# Fitting a nanobody to a MarR family regulator

The target is a DNA-binding transcriptional regulator of the MarR family from Sporomusa. Its site is mostly helical, with aromatic and leucine side chains set among polar and charged ones.

Target sequence: MTKEPKNISTMRNAIKIFMRSLGVLEGKKAFCYDCTYAQCHVIWETAQEKKISVNELATRLNITKSAVSRTVDDLVNKGYLDRNPNPDDRRYVDIELTKKGQKVFLEIELNSRRYFEAVLEIIPENKRETTLEGIQIFSSALYQVLKKDTLE

Starting nanobody sequence: EVQLVESGGGVVQPGGSLRLSCAASGFTISDYNMYWYRQAAGIERELIAAILKTDFLYYVDSVKGRFTISRDNSENTMYLQMNSLRAEDTGLYYCARGRSGRFGSPNPGYEIWGQGTLVTVSS

Modelled complex:
């Protein structure tokens, strides 16, 4: 095995700390209320539409339809989502937030905002713009690597 | 250019009413979740009302029954009707457009804020 370049080691170490600090290993964060990260993301994407399908959720989240379906099942059991037959084609099911789910969405948004405002306050003011630009560039690069998977 | 402009703030006595307006340009308000926030002196901004693009309405308990959020799509304007105003309603009121746009939008939506309109409730 050849020696790993210093910048690759730096990236790997930084991402390890980043993911652990967000609680990814436990699959939850305090600002997600009583939801897992997967549940939070499904709620958020569903809130962007009046109705949304499992196919659309799978595309937006870049996960399998079966993973989406399991997450939707959990959220239906929590009373946060409804499944309704599509009135134009009963073979398809529309996913939408319940009134309770709409309230949970708003609480997650508020808590997440508070959390990242606190993170921003810790970052030196003269480094905030550079840090945010770096996160955006890095996320884009990760997404491009993911897109090389032609199976979607 | 995407912009939100609040108006309608002012000085009013307890028990009075005000109607705030939030005029949007550069986007269609019905395509986004829209919010009213309030910031009193020395306190963090508080979400007080929302009208989601699903038409779901939210009010924080302290304003429920007294405040009404609405939108007029033909004017591309959101409103906050504030009745039975109390001294604790004093603050800077902001309208905001939520993150993300319509599915498939070429311009993903950042959260957009107005500059705020001041409401003072004093006897």
């Amino acid at each position: 095995m050849t020696k790993e370049p210093k910048n690759i080691s730096t990236m790997r170490n930084a991402i390890k700390i980043f993911m652990r600090s967000l609680g990814v290993l436990e699959g939850k964060k305090a600002f997600c209320y009583d939801c897992t990260y997967a549940q939070c993301h499904v709620i958020w994407e569903t809130a962007q539409e009046k109705k949304i399908s499992v196919n659309e959720l799978a595309t937006r989240l870049n996960i399998t339809k079966s993973a989406v379906s399991r997450t939707v099942d959990d959220l239906v059991n929590k009373g946060y989502l409804d499944r309704n037959p599509n009135p134009d084609d009963r073979r398809y099911v529309d996913i939408e937030l319940t009134k309770k789910g709409q309230k949970v969405f708003l609480e997650i948004e508020l808590n997440s905002r508070r959390y990242f405002e606190a993170v921003l306050e810790i970052i030196p003011e003269n480094k905030r713009e550079t840090t945010l630009e770096g996160i955006q560039i890095f996320s884009s690069a990760l997404y491009q690597v993911l897109k090389k998977d032609t199976l979607e | 250019e995407v912009q939100l402009v609040e108006s309608g703030g002012g000085v009013v006595q307890p028990g009075g009413s005000l109607r705030l307006s939030c005029a949007a340009s550069g986007f269609t308000i019905s395509d986004y979740n829209m919010y009213w926030y309030r910031q009193a002196a020395g306190i963090e901004r508080e979400l007080i009302a929302a009208i989601l693009k699903t038409d779901f309405l939210y009010y924080v308990d302290s304003v429920k029954g007294r405040f009404t959020i609405s939108r007029d799509n033909s004017e591309n304007t959101m409103y906050l009707q504030m009745n039975s105003l109390r001294a604790e309603d004093t603050g800077l009121y902001y309208c905001a457009r939520g993150r993300s746009g319509r599915f498939g939008s070429p311009n993903p939506g950042y959260e957009i804020w107005g500059q705020g309109t001041l409401v003072t409730v004093s006897s």

Every structure and binding outcome here is computed, and none is measured. Residues are numbered sequentially along each chain, without an antibody numbering scheme. Each step adds mutations to the baseline, meaning the best design so far, and is compared with it.

## 1. D55G and S100L

What happens to affinity when the binder receives D55G in CDR2 and S100L in CDR3?

Prediction: Affinity falls sharply, so the baseline stays.

Binder D55 forms a salt bridge with target K50, while S100 grazes target W44 and Q48. The variant cannot be placed reliably. Glycine removes the charge and leucine may crowd its neighbors, so either could be responsible.

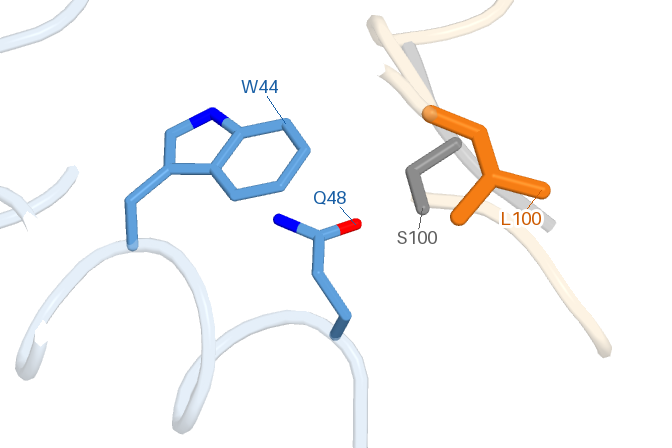
S100L beside target W44 and Q48, with the old side chain gray, the new one orange and target residues blue. Here and below, any dashes link polar atoms that lie close in one sampled model; a bond that most other predictions lack is treated as absent in the text.

## 2. Y35V and R99T

Will Y35V in CDR1 and R99T in CDR3 let the binder engage the target more strongly?

Prediction: No, far less strongly, and both are discarded.

Binder Y35 rests against target L106, while R99 lies against target W44 and pairs with target E109. No dependable complex emerges with the replacements, whose short, branched side chains probably lack the reach.

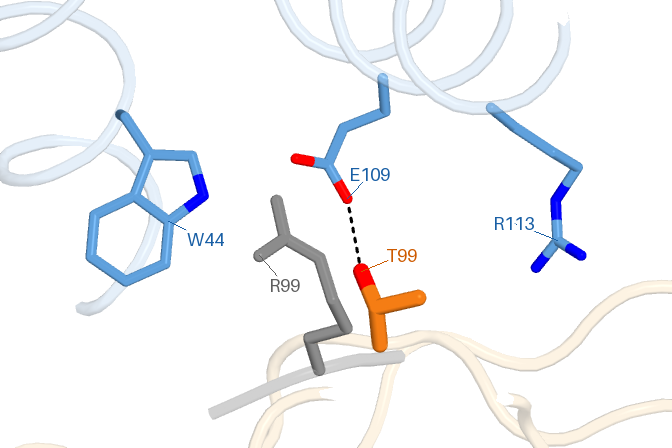
R99T with target W44, E109 and R113.

## 3. K53N and F103H

Do K53N in CDR2 and F103H in CDR3 tend to improve or spoil binding?

Prediction: They tend to improve it, and both enter the baseline.

Binder N53 keeps lysine's hydrogen bond to the target Q48 backbone, but leans on target K50 instead of Q48. Binder H103 gives up phenylalanine's packing with target R60.

Elsewhere, binder N33 gains a hydrogen bond to the target A47 backbone, and binder L52 reaches target L106. Binder R45 and W113 leave target R113, relieving a like-charge pairing but losing some packing, while binder E44 nears the similarly charged target E117. The benefit may come from this overall resettling.

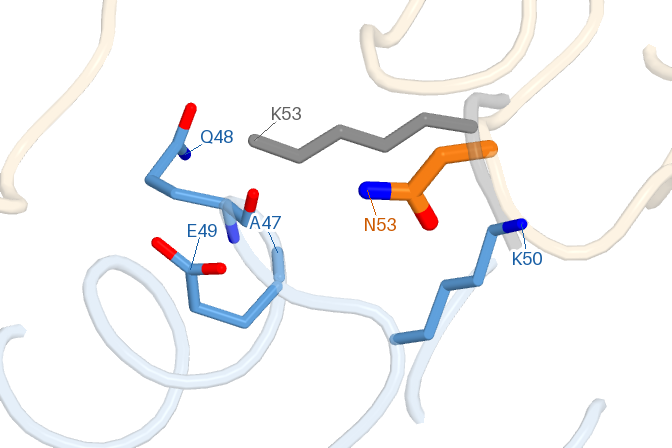
K53N with target A47, Q48, E49 and K50.

## 4. S100V and P108T

Does the CDR3 variant with S100V and P108T enhance binding?

Prediction: No, it reduces binding, and the baseline stands.

Binder S100 and P108 both brush target W44. Their replacements do not, although V100 still skims target Q48. Binder N53 also loses its hydrogen bond to the target Q48 backbone, suggesting that changes in CDR3 can disturb a neighboring loop.

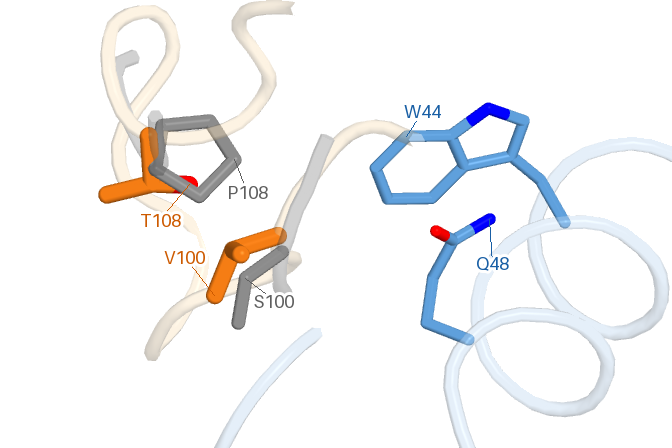
S100V and P108T with target W44 and Q48.

## 5. N33L and N107H

How does affinity respond to N33L in CDR1 and N107H in CDR3?

Prediction: Affinity falls steeply, and neither is kept.

Binder N33 hydrogen-bonds to the target A47 backbone, whereas N107 only grazes target Q136. The variant has no trustworthy placement. Leucine's side chain cannot make that bond, a plausible cause, though N107H may contribute.

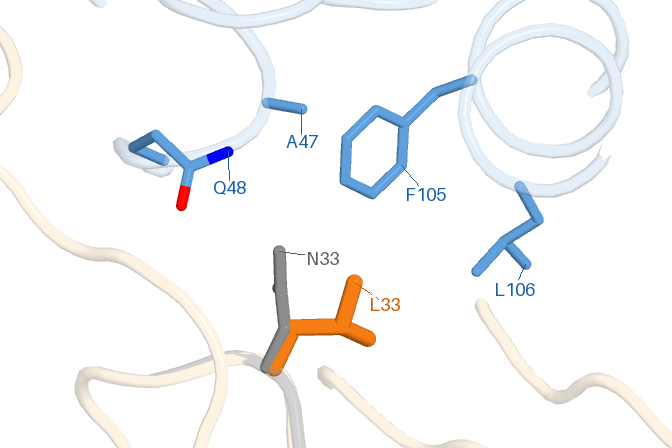
N33L laid onto the earlier design's pose, with target A47, Q48, F105 and L106.

## 6. Y35N, L52I and Y58F

Will Y35N in CDR1, with L52I and Y58F in CDR2, make the binder hold more strongly?

Prediction: No, much less strongly, so the baseline is unchanged.

All three original residues meet target L106, and L52 also meets target Q102 and F105. The variant finds no convincing fit. Adding a small polar residue while reshaping its neighbors may break up this largely hydrophobic patch.

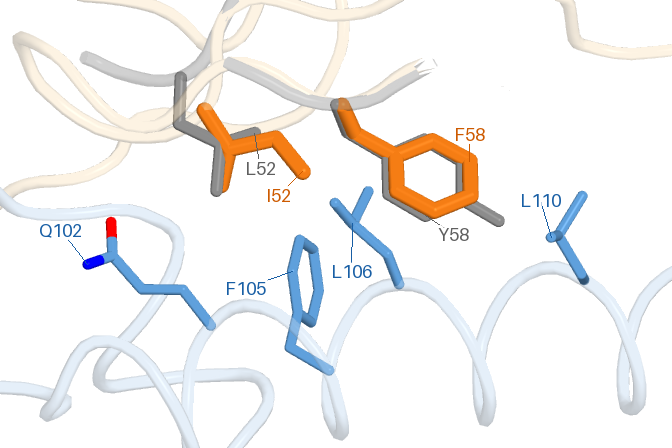
L52I and Y58F laid onto the earlier design's pose, with target Q102, F105, L106 and L110.

## 7. R99Y and P106S

Are R99Y and P106S, both in CDR3, likely to improve or spoil binding?

Prediction: They are likely to improve it, and join N53 and H103 in the baseline.

Binder Y99 lies against target W44, as arginine does. Binder S106 loses proline's contacts with target S139 and Y143. An aromatic ring may suit the tryptophan better, or serine may relax the loop, but the contacts alone do not explain the gain.

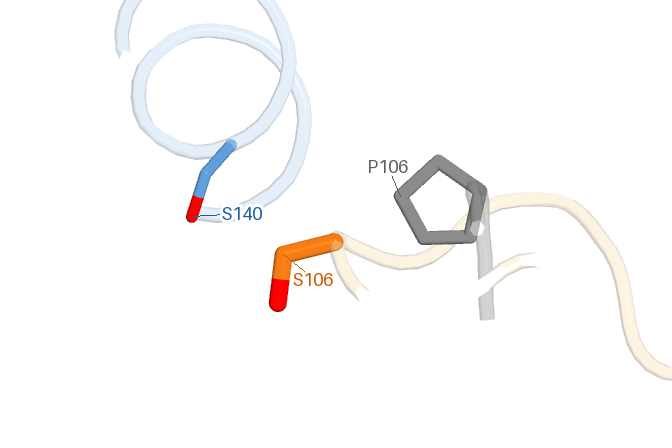
P106S near target S140, with the old binder laid onto the new pose.

## 8. N33Q, Y35F and Y99L

Does combining N33Q and Y35F in CDR1 with Y99L in CDR3 enhance binding?

Prediction: No, it greatly reduces binding, and all three are dropped.

In the baseline, binder N33 bonds to the target A47 backbone, Y35 skims target F105 and L106, and Y99 meets target W44. The variant's position is uncertain. A longer amide, a missing hydroxyl or a lost ring could each upset the fit.

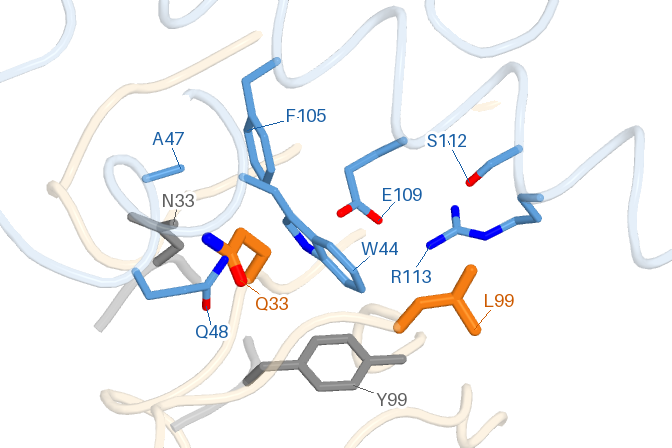
N33Q and Y99L with target residues including W44, A47, Q48 and F105.

## 9. N53K and H103F

What happens to affinity when N53K in CDR2 and H103F in CDR3 restore the starting residues there?

Prediction: Affinity falls sharply, so N53 and H103 stay.

Binder N53 rests on target K50, and H103 lightly touches target E45 and R60. No reliable complex forms with the reversal, leaving the cause unclear, but the direction agrees with step 3.

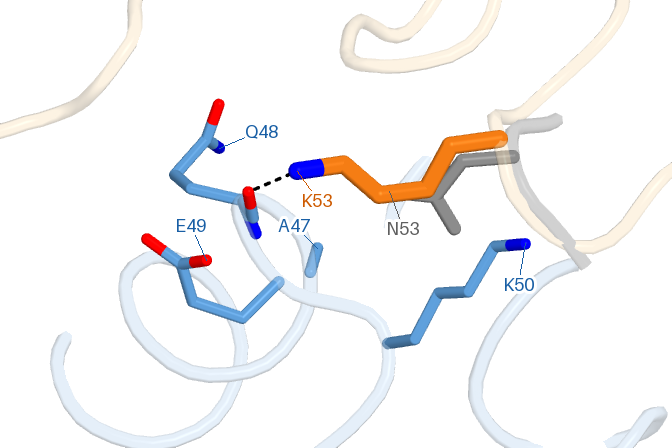
N53K with target A47, Q48, E49 and K50.

## 10. N33L, L52V and G101Q

Will N33L in CDR1, L52V in CDR2 and G101Q in CDR3 let the binder engage more strongly?

Prediction: No, far less strongly, and none carries forward.

The variant cannot be positioned with confidence. Leucine cannot supply N33's bond to target A47, and valine has less reach than L52 toward target Q102, F105 and L106. Replacing flexible G101 may also strain the binder backbone where it hydrogen-bonds to target R60.

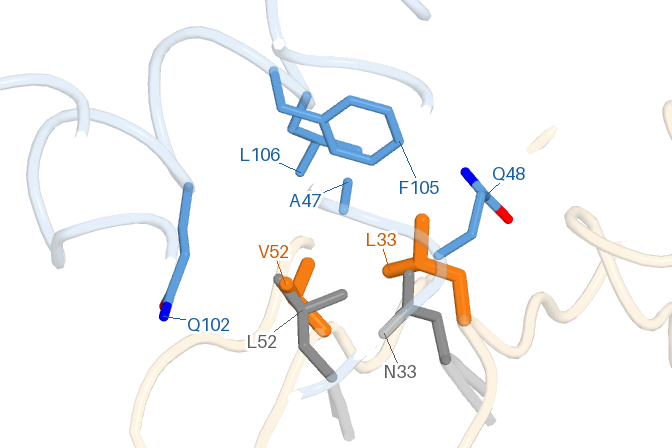
L52V and N33L with target A47, Q48, Q102, F105 and L106.

## 11. N33H and N53K

Do N33H in CDR1 and N53K in CDR2 tend to improve or spoil binding?

Prediction: They tend to spoil it badly, and the baseline holds.

Binder H33 trades the bond to target A47 for packing against target F105. Binder K53 leaves target K50 to lie along Q48, bonding to its backbone and side chain. Meanwhile, binder L52 loses target Q102 and binder G101 loses its bond to target R60. These losses may outweigh the new contacts.

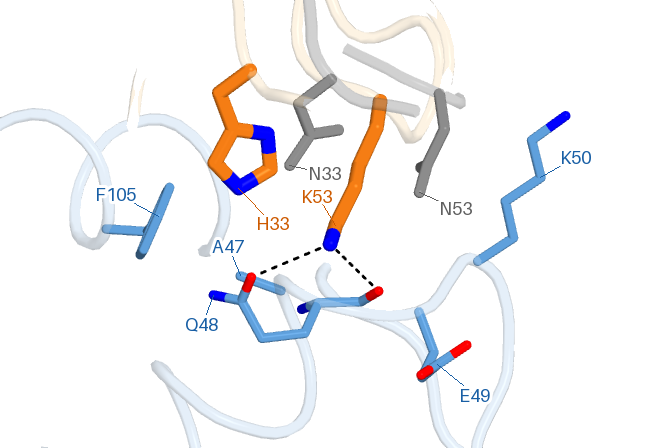
N53K and N33H with target A47, Q48, E49, K50 and F105.

## 12. S30T, D31Y and Y58F

Does the variant with S30T and D31Y in CDR1 and Y58F in CDR2 enhance binding?

Prediction: No, it reduces binding and is set aside.

Binder T30 grazes target K50 just as serine does, but Y31 loses aspartate's light contact with that lysine. Binder F58 keeps target L106 and loses L110. Either weaker charge attraction or reduced packing could explain the decline.

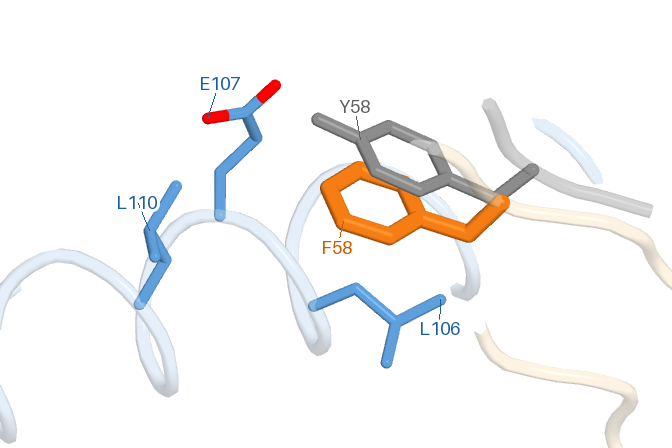
Y58F with target L106, E107 and L110.

## 13. T54F and H103L

How does affinity change with T54F in CDR2 and H103L in CDR3?

Prediction: Affinity falls a long way, and neither is adopted.

Binder T54 nestles against target Q102 and hydrogen-bonds to it, while H103 skims target E45 and R60. The variant has no credible placement. Phenylalanine removes the hydroxyl and adds bulk, a plausible problem that cannot be separated from H103L.

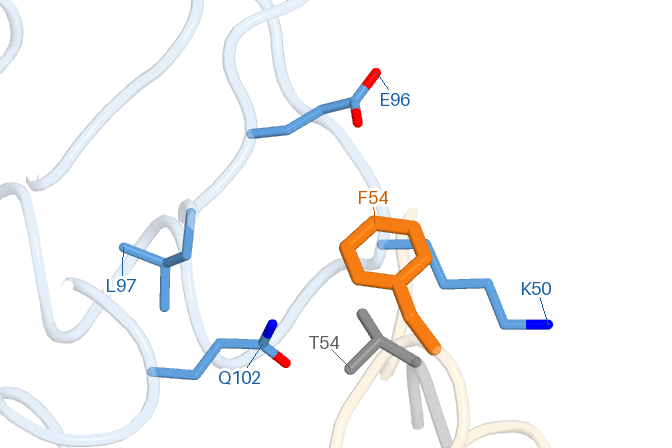
T54F laid onto the earlier design's pose, with target K50, E96, L97 and Q102.

## 14. H103F and S105G

Will H103F and S105G in CDR3 make the binder hold more strongly?

Prediction: No, less strongly, so the baseline remains.

The faint contacts of binder H103 with target E45 and R60, and of binder S105 with target Y143, give way to nothing lasting. Binder G101 also loses its backbone bond to target R60, perhaps because the loop rearranges.

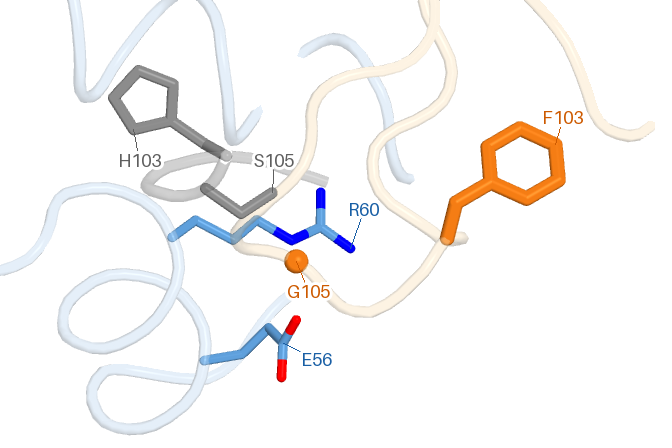
H103F and S105G near target E56 and R60, with the old binder laid onto the new pose.

## 15. H103N and S106Q

Do H103N and S106Q in CDR3 tend to improve or spoil binding?

Prediction: They seem to do neither, and the baseline is retained.

Binder H103 only brushes target E45 and R60, while S106 and both replacements have no consistent partner. Polar swaps probably cost little at such loosely engaged positions.

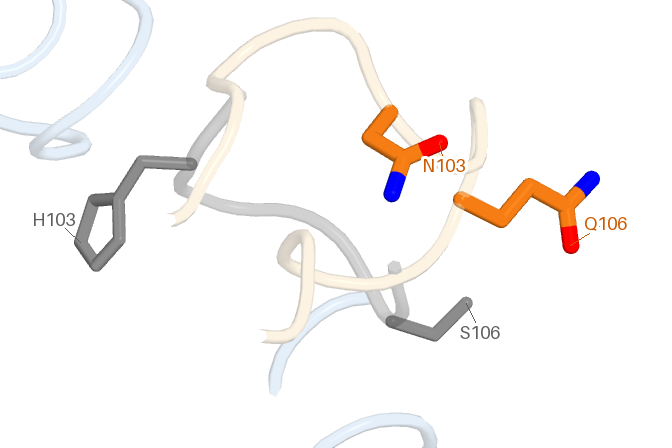
S106Q and H103N, with the old binder laid onto the new pose and no target residue close enough to draw.

## 16. N33H, N53K and H103F

Does combining N33H in CDR1, N53K in CDR2 and H103F in CDR3 enhance binding?

Prediction: Yes, it enhances binding, and all three enter the baseline.

The binder shifts on the target. Its H33 exchanges the bond to target A47 for one to Q48 and rests against target F105. Its K53 moves from target K50 to pack and bond with Q48. Its F103 trades light contacts with target E45 and R60 for a seat among target N62, Y143 and L146. Binder Y35, Y37 and T54 gain packing with target L106, L110 and E49 respectively, while binder L52 loses target Q102 and L106.

Steps 9 and 11 share this step's baseline and show that omitting either N33H or H103F gives a far worse prediction. The two probably support the shifted pose together. Whether N53K is also needed is untested.

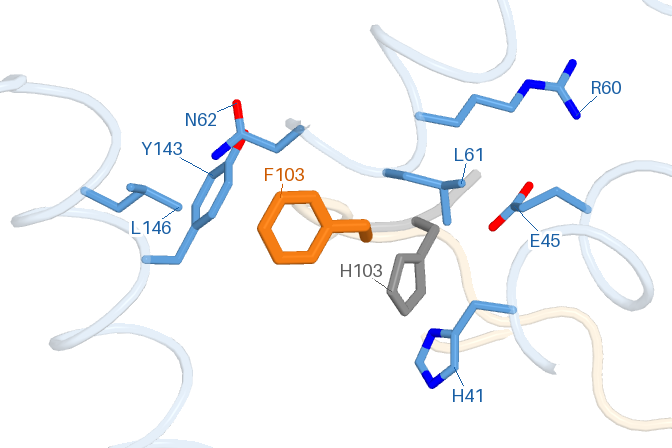
H103F with target residues including R60, N62, Y143 and L146.

## The resulting design

The best design overall comes from step 16: EVQLVESGGGVVQPGGSLRLSCAASGFTISDYHMYWYRQAAGIERELIAAILKTDFLYYVDSVKGRFTISRDNSENTMYLQMNSLRAEDTGLYYCARGYSGRFGSSNPGYEIWGQGTLVTVSS

It differs from the start by N33H, R99Y and P106S, since positions 53 and 103 return to their starting residues. Its predicted binding is far better than the start's, and its interface is modelled with moderate confidence.

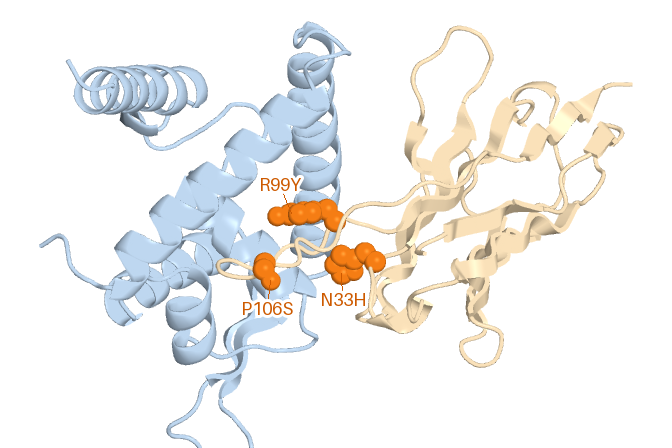
The whole final complex, with the target pale blue, the binder pale orange and side chains that differ from the start as orange spheres.

## What this target wants from a binder

The predictions favor aromatic and aliphatic cover for target F105, L106 and L110, supplied by binder H33, Y35, L52 and Y58, with framework Y37 and L47. Binder Y99 puts a ring against target W44, and binder F56 covers target K99 and Q102.

They also favor hydrogen-bonding side chains at binder 33 and 53, facing target Q48 and its neighbors. Asparagines do well alongside H103, while histidine and lysine do better provided F103 accompanies them.

Acidic binder residues D55, E111 and E44 pair with target K50, R113 and R114 respectively, although no step isolates these salt bridges.

The predictions disfavor variants with leucine at binder 33, smaller side chains at 35 or 99, branching near the backbone at 52, a bulky ring at 54, glycine at 55, phenylalanine at 58, or a larger hydrophobic residue at 100. Each comes with other mutations, so treat these as cautions, and judge positions 33, 53 and 103 as a set.